Biochemist: The target is the bacterial response regulator Rcp1: MSTRSITVDSRVPILLVEDDDVDVASVRRAFRKNDFKNPIFVVHDGSEALDYLRNAGDYVDPSSYPAPGLILLDLRMPGMNGLEFLQAVKRDEELRMCPVVVLSTSREESDVSESYRLGVAGYITKPVDFGEFVEAMGRVVSYWKVCELPIAF

The starting minibinder is: SIEELEKKLRERMRERLEALLKQYPDDPKARAFAEAVLEALEKGESLEEVIKIAREAMLKRPPGIPIELGLMTFAFEVQYEKLLKKKKKEEEQ

Structure prediction before any mutation:
């Protein structure tokens, strides 16, 4: 029996798109409490996030700003609209292969439905039970690896 | 061959959908989703159409969408895009 417990391991870079430093700290704390050691790179609006993903602007060196394996996105930012970011990512053949998981205080069905319509991989409520957050992250990587691993292209 | 890879992808999609039903045996949203996608797979719909059906089934059932439905739909789409890239490479040979 295989013990592939490294599916959510410290090698997966995470891009956190969040303008509120308190919320950034909460995400970092959730990771620490659950011993989740992935490097977290923070950008503060959708425009900065696109620059990061395209290695443009302040993010030209990919060794300093590695391609993320997961994007955590706050939809409700004062600057660039999170939905505009999602639309831009969806149009890019390389960027849209990176899973985006929305972090939001809203559990409203319309926010959830619209996010999934725009191709996000998941939706997590921000004032989050840390166990639920870690479990959700594990499920993201587990489903992703199962879909890739069994089918060798 | 591309046909073998597509057949394997469809088999894995079926396995994941059946596992979803076991995980949420009494959840009508998960059941409706899995039944719609499994039916599309059994009828031999194109993978593009199967993914469209998955997305539509996921969105038809308010309230709440189990996170697994989104994760599964996304993973299916990425796997399909990888299959298309492989097909394009083999056409160049």
């Amino acid at each position: 029996m295989s013990t592939r417990s490294i599916t959510v391991d410290s090698r997966v870079p995470i891009l956190l798109v969040e303008d509120d430093d308190v919320d950034v700290a909460s995400v970092r704390r959730a990771f620490r409490k659950n011993d989740f050691k992935n490097p977290i790179f923070v950008v503060h609006d959708g425009s900065e996030a696109l620059d990061y993903l395209r290695n443009a602007g302040d993010y030209v060196d990919p060794s300093s700003y590695p391609a993320p394996g997961l994007i955590l996105l706050d939809l409700r930012m004062p600057g660039m609209n999170g939905l505009e970011f999602l639309q831009a990512v969806k149009r890019d053949e390389e960027l849209r292969m990176c899973p985006v998981v929305v972090l939001s205080t809203s559990r409203e069905e319309s926010d959830v439905s619209e996010s999934y319509r725009l191709g996000v991989a998941g939706y997590i409520t921000k004032p989050v039970d840390f166990g639920e957050f870690v479990e959700a992250m594990g499920r993201v990587v587990s489903y992703w690896k199962v879909c890739e691993l069994p089918i060798a292209f | 061959s591309i046909e073998e890879l597509e057949k394997k992808l469809r088999e894995r999609m079926r396995e994941r959908l059946e596992a979803l039903l076991k995980q949420y045996p009494d959840d009508p949203k998960a059941r409706a989703f899995a039944e719609a996608v499994l039916e599309a797979l059994e009828k031999g719909e194109s993978l593009e159409e199967v993914i469209k059906i998955a997305r539509e089934a996921m969105l038809k059932r308010p309230p709440g969408i189990p996170i697994e439905l989104g994760l599964m739909t996304f993973a299916f789409e990425v796997q399909y895009e990888k299959l298309l890239k492989k097909k394009k490479k083999e056409e160049e040979q």

Structural biologist: All structures and binding effects here are computational predictions, not experimental measurements.

Biochemist: In a binder loop, Pro62 rests against target Glu109. Is binding preserved in the P62Y variant?

Structural biologist: Preserved and improved, by prediction, so this becomes the parent sequence. Tyr62 meets target Val112 and Tyr123 and hydrogen-bonds to Thr125. Either its longer reach or a loop freed from proline could help.

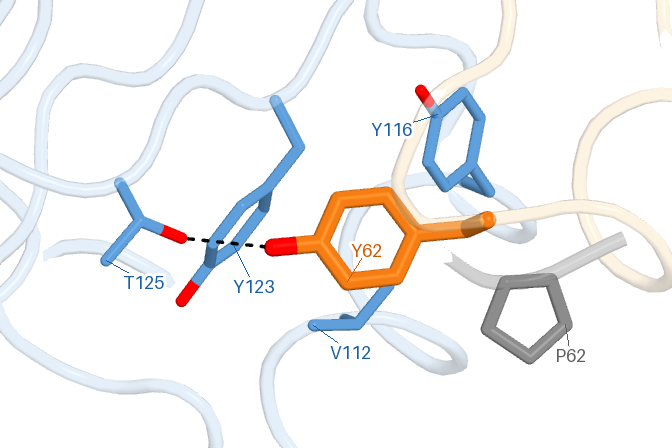
P62Y, with the old side chain gray, the new one orange, and target Val112, Tyr116, Tyr123 and Thr125 blue. Dashes in these pictures mark polar contacts in a single prediction; the discussion ignores those that don't recur across predictions.

Biochemist: Arg12, in the binder's first helix, touches target Cys147 and hydrogen-bonds to the Glu148 backbone; Lys82, in its fourth, has no stable partner. Is R12F with K82L expected to increase affinity?

Structural biologist: Yes, an increase is expected, and both changes are kept. Phe12 lies along target residues Cys147 through Pro150, while Leu82 reaches target Met97, Ile151 and Phe153. These largely nonpolar surfaces probably prefer hydrophobic partners to charged ones.

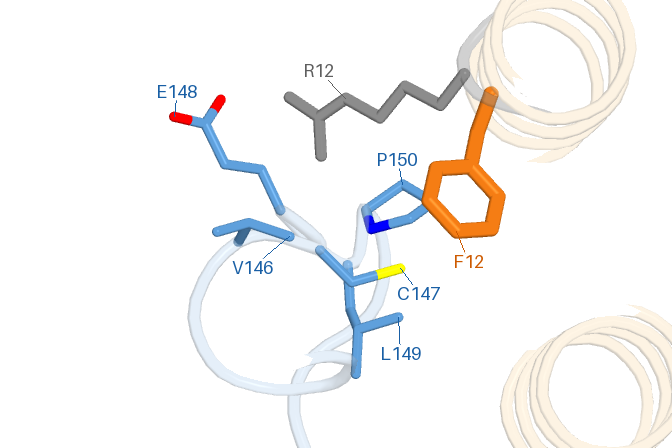
R12F beside target residues Val146 through Pro150.

Biochemist: F12R restores arginine where the binder lies along that Cys147 to Pro150 stretch. Better, worse or tie?

Structural biologist: Worse in the predictions, so Phe12 stays. Arg12 only grazes target Glu148. This isolated reversal suggests that the ring itself contributes, probably by covering nonpolar surface.

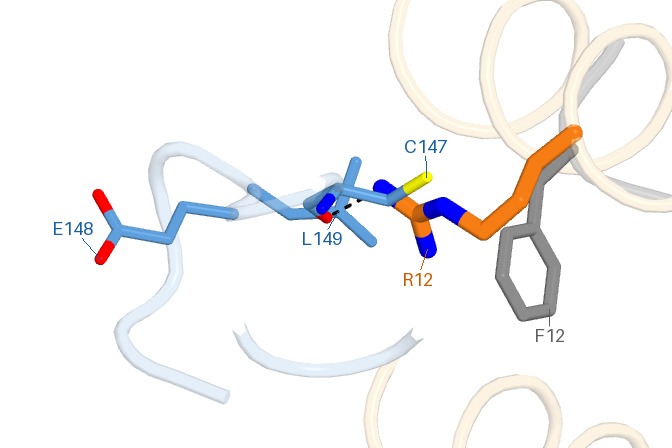
F12R beside target Cys147, Glu148 and Leu149.

Biochemist: The binder's loop residue Tyr24 hydrogen-bonds to target Arg139, and its third-helix Leu59 touches target Tyr116. What consequence does Y24T with L59F have?

Structural biologist: Predicted binding becomes weaker, and neither is kept. Phe59 contacts target Ser113 and Tyr116, but Thr24 has no lasting partner. The lost hydrogen bond may be responsible, though the bulkier ring could also matter.

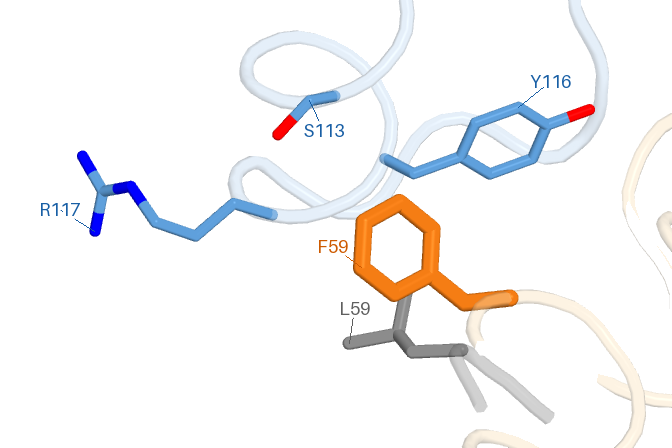
L59F beside target Ser113, Tyr116 and Arg117.

Biochemist: On the binder's fourth helix, Glu68 forms a salt bridge with target Arg139 and touches Tyr143, while Gly70 skims target Tyr116 and Ala121. Does the E68A, G70Y variant bind more tightly than the parent sequence?

Structural biologist: No, far less tightly as modelled, and it is dropped. No reliable binding arrangement emerges. Losing the salt bridge or forcing a ring into glycine's small space could each be costly.

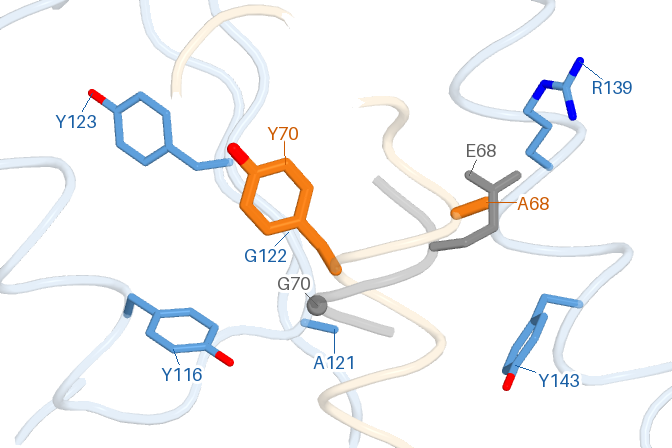
G70Y and E68A with target Tyr116, Ala121, Arg139 and Tyr143.

Biochemist: Suppose the parent sequence acquires E68Q, at that same salt bridge, and V78L, where its fourth helix meets target Ile6, Met97 and Phe153. Which way would binding move?

Structural biologist: Sharply downward, the predictions say, so neither stays. The binder again cannot be placed with confidence. Both variants lacking the Glu68 charge fare badly, which suggests it matters, but crowding by Leu78 is also possible.

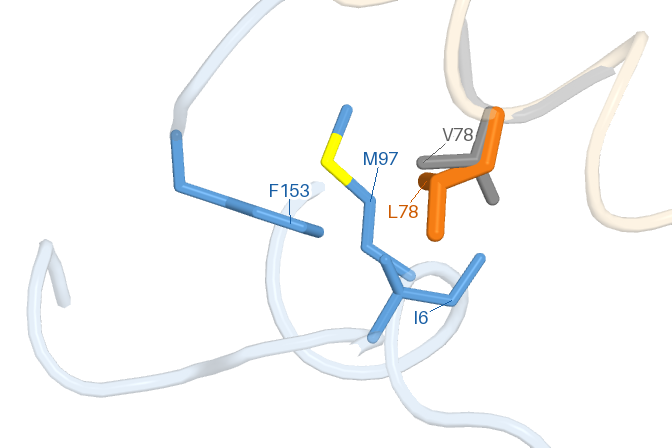
V78L overlaid on the parent pose, with target Ile6, Met97 and Phe153.

Biochemist: On the same binder helix, Ala75 brushes target Trp144, while Gln79 contacts target Leu149, Pro150 and Ile151, hydrogen-bonding to the Ile151 backbone. Is binding preserved with A75Y and Q79M?

Structural biologist: Yes, predicted binding is essentially preserved, and the parent sequence stands. The binder shifts, with Tyr75 against target Met137, Val140 and Trp144, and Met79 against Trp144. New nonpolar contacts may offset those Gln79 made.

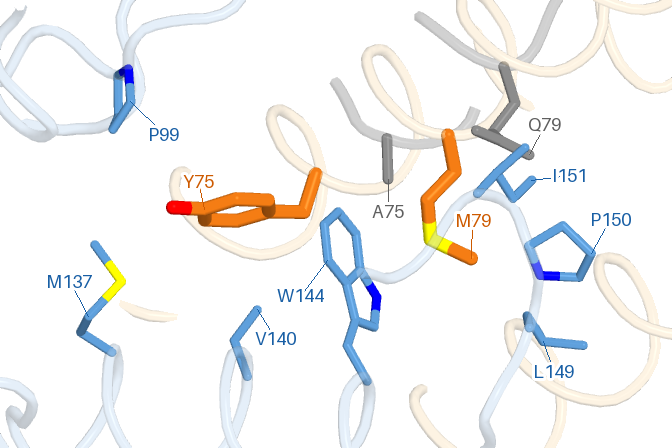
Q79M and A75Y with target Met137, Val140, Trp144 and Leu149 through Ile151.

Biochemist: Next door, binder Phe74 nestles among target Met97, Cys98, Pro99, Ala121 and Trp144. Is F74Y with A75E expected to increase affinity?

Structural biologist: No; a large decrease is expected, and both are dropped. Tyr74 hydrogen-bonds to the target's Met97 backbone but loses Cys98 and Trp144, while Glu75 hardly reaches target Tyr143 and Leu149. Burying a hydroxyl or a charge in this hydrophobic area is probably costly.

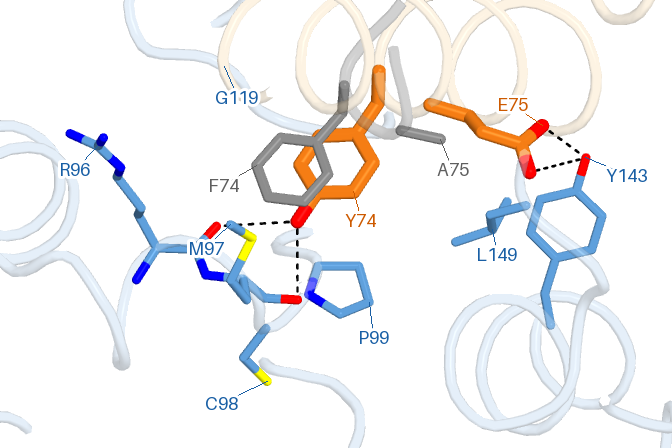
F74Y and A75E with target Met97, Cys98, Pro99, Tyr143 and Leu149.

Biochemist: The binder's third-helix Met58 touches target Tyr116, and its fourth-helix Lys85 touches target Met97. How would you tag M58L with K85R: better, worse or tie?

Structural biologist: Better, as computed, and both join the parent sequence. Those contacts persist, and Arg85 adds a salt bridge to target Glu94 and a hydrogen bond to the Glu93 backbone. These polar links plausibly help, though Leu58 may contribute too.

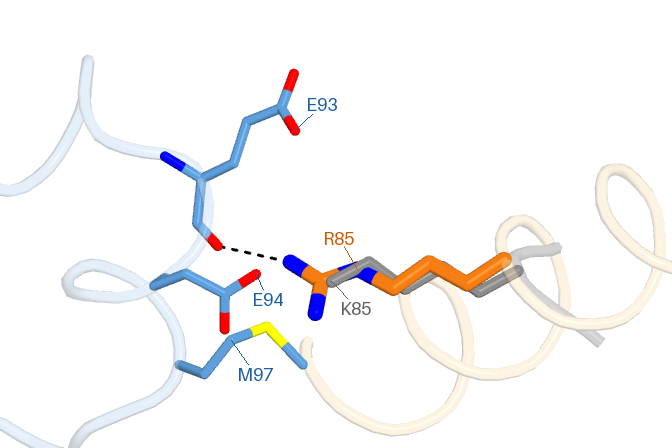
K85R beside target Glu93, Glu94 and Met97.

Biochemist: Ala36, in the binder's second helix, makes no consistent target contact. What does A36Q do to binding?

Structural biologist: Nothing; predicted binding is unchanged, and Ala36 stays. Glutamine finds no partner either, presumably because it lies away from the interface.

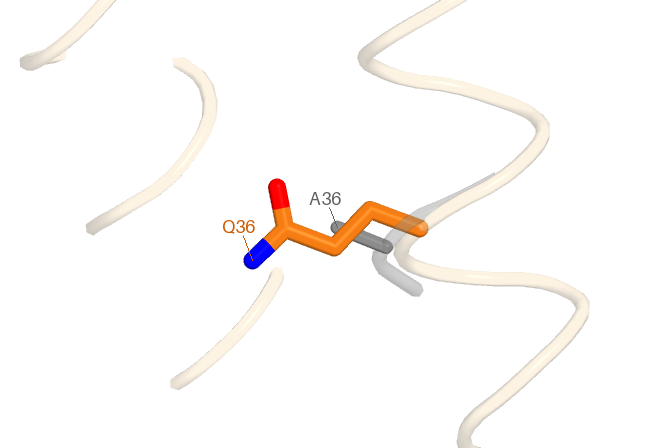
A36Q, with no target residue near enough to draw.

Biochemist: In the binder's fourth helix, Leu71 contacts target Ala121, Tyr143 and Trp144, with a backbone hydrogen bond to Ala121, and Leu83 touches target Ile151. Does the L71M, L83A variant bind more tightly?

Structural biologist: No, less tightly by prediction, so it is set aside. Met71 keeps those contacts and adds target Val140, but Ala83 scarcely reaches Ile151. The shorter side chain may explain the loss, as might methionine's greater flexibility.

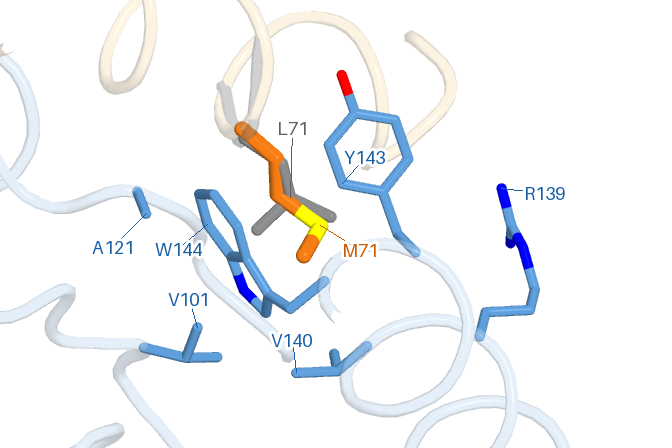
L71M among target Ala121, Val140, Tyr143 and Trp144.

Biochemist: A turn from Leu71, binder Ile67 sits against target Gly122, Ile124, Arg139 and Val140. If the parent sequence acquired I67H and L71E, where would binding go?

Structural biologist: Far downward in the predictions, so neither is retained. His67 touches target Tyr123 instead. Glu71 keeps target Ala121 and pairs with Arg139, but loses Tyr143 and Trp144. A new salt bridge apparently cannot replace the hydrophobic contacts here.

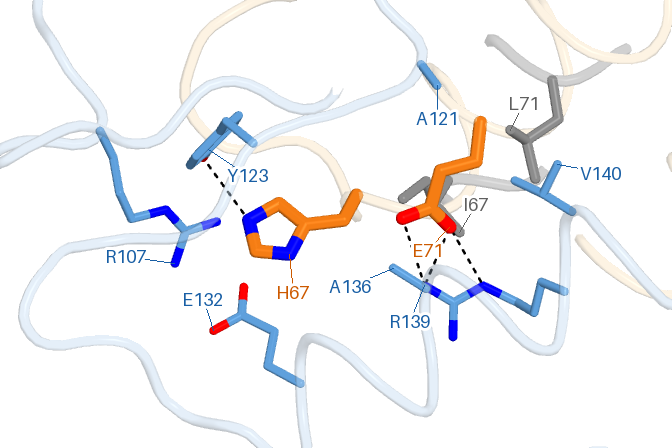
L71E and I67H with target Ala121, Tyr123, Arg139 and Val140.

Biochemist: Binder Tyr62 now contacts target Glu109, Val112 and Ser113, hydrogen-bonding to Ser113 and the Glu109 backbone; Gln79 still holds target Leu149 through Ile151. Is binding preserved with Y62R and Q79V?

Structural biologist: No, predicted binding is greatly reduced, and the parent sequence stands. The binder shifts, Arg62 only brushes target Glu109, and Val79 retains just target Leu149. Loosening both sites together may be the cause.

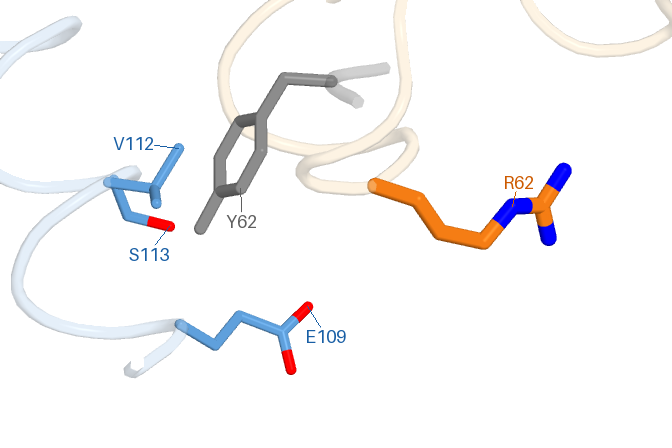
Y62R beside target Glu109, Val112 and Ser113.

Biochemist: Y62A alone removes the binder's ring from those same partners. Is it expected to increase affinity?

Structural biologist: No; essentially no change is expected, and Tyr62 stays. Binder Ala62 and Ile65 settle against target Tyr116, and binder Pro63 against target Glu109. The loop seems to compensate, so the earlier gain may owe more to removing proline than to adding tyrosine.

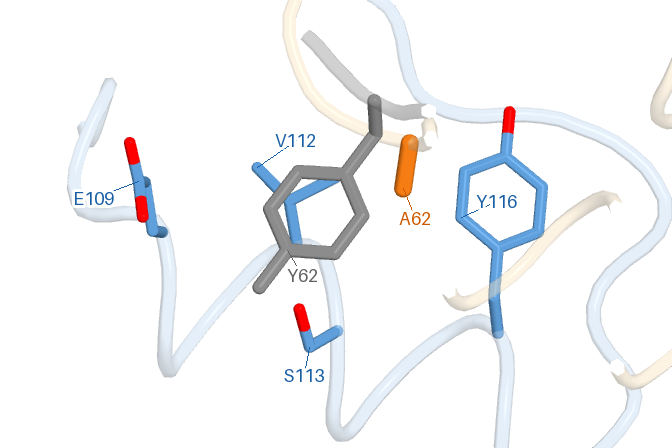
Y62A with target Glu109, Val112, Ser113 and Tyr116.

Biochemist: Binder Phe74 occupies the target patch around Pro99 and Trp144, and Arg85 engages target Glu93, Glu94 and Met97. Is F74N with R85K better, worse or a tie?

Structural biologist: Worse, as modelled, so neither is kept. Asn74 retains only target Pro99 and Ala121; Lys85 keeps the Glu94 salt bridge but loses the Glu93 hydrogen bond. Either loss could account for it.

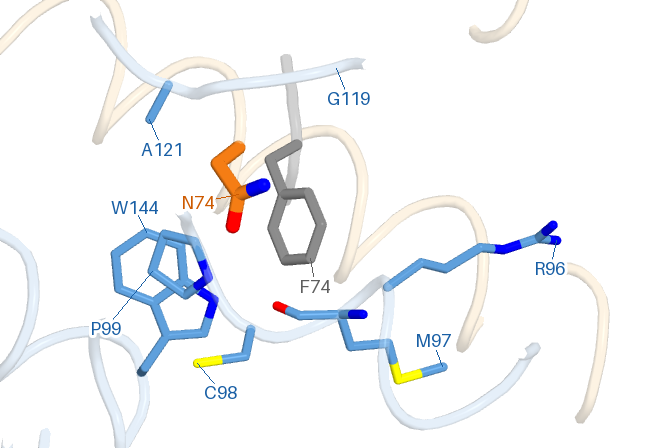
F74N among target Met97, Cys98, Pro99, Ala121 and Trp144.

Biochemist: Arg55, in the binder's third helix, hydrogen-bonds to the backbones of target Tyr116 and Val120 and touches Gly119. What consequence does R55F have?

Structural biologist: Computed binding becomes weaker, so Arg55 stays. Phe55 leans on target Tyr116 and Arg117, but its ring cannot donate hydrogen bonds, which this stretch of backbone probably favors.

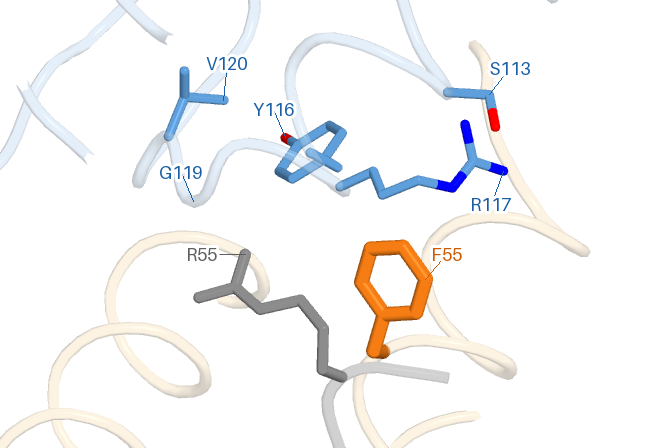
R55F beside target Tyr116, Arg117, Gly119 and Val120.

Biochemist: Which design is best overall?

Structural biologist: The one carrying R12F, M58L, P62Y, K82L and K85R. Its interface is modelled with confidence, and its predicted binding is far better than at the start: SIEELEKKLREFMRERLEALLKQYPDDPKARAFAEAVLEALEKGESLEEVIKIAREALLKRYPGIPIELGLMTFAFEVQYELLLRKKKKEEEQ

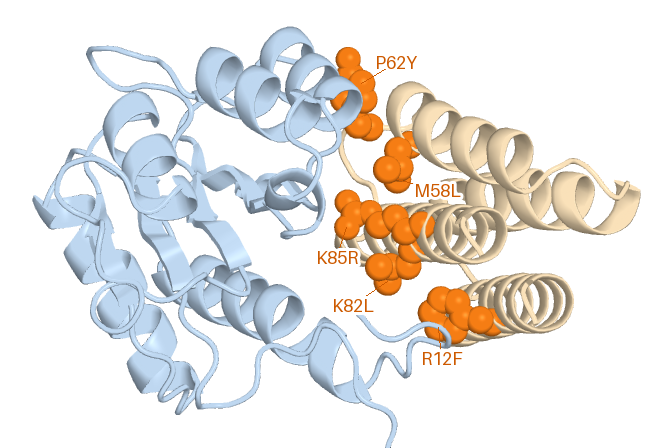
The final complex, with the target pale blue, the binder pale orange and changed side chains as orange spheres.

Biochemist: What does this target want from a binder?

Structural biologist: The predictions favor a hydrophobic face on the binder's fourth helix, formed by Ile67, Leu71, Phe74, Val78, Leu82 and Leu83, plus Phe12 against the target's Cys147 to Pro150 loop. Around these they favor matched polar partners: binder Glu68 and Tyr24 for target Arg139, binder Arg85 for target Glu93 and Glu94, and binder Arg55 for the target backbone. Single changes support Phe12 and Arg55; the others rest on contacts and paired changes.

Binder position 62 accepts tyrosine or alanine, and Gln79 can give way to methionine when Tyr75 accompanies it. The predictions argue against putting polar or charged groups into the hydrophobic face and, though the individual effects are not separated, against neutralizing Glu68 or enlarging Gly70 or Val78.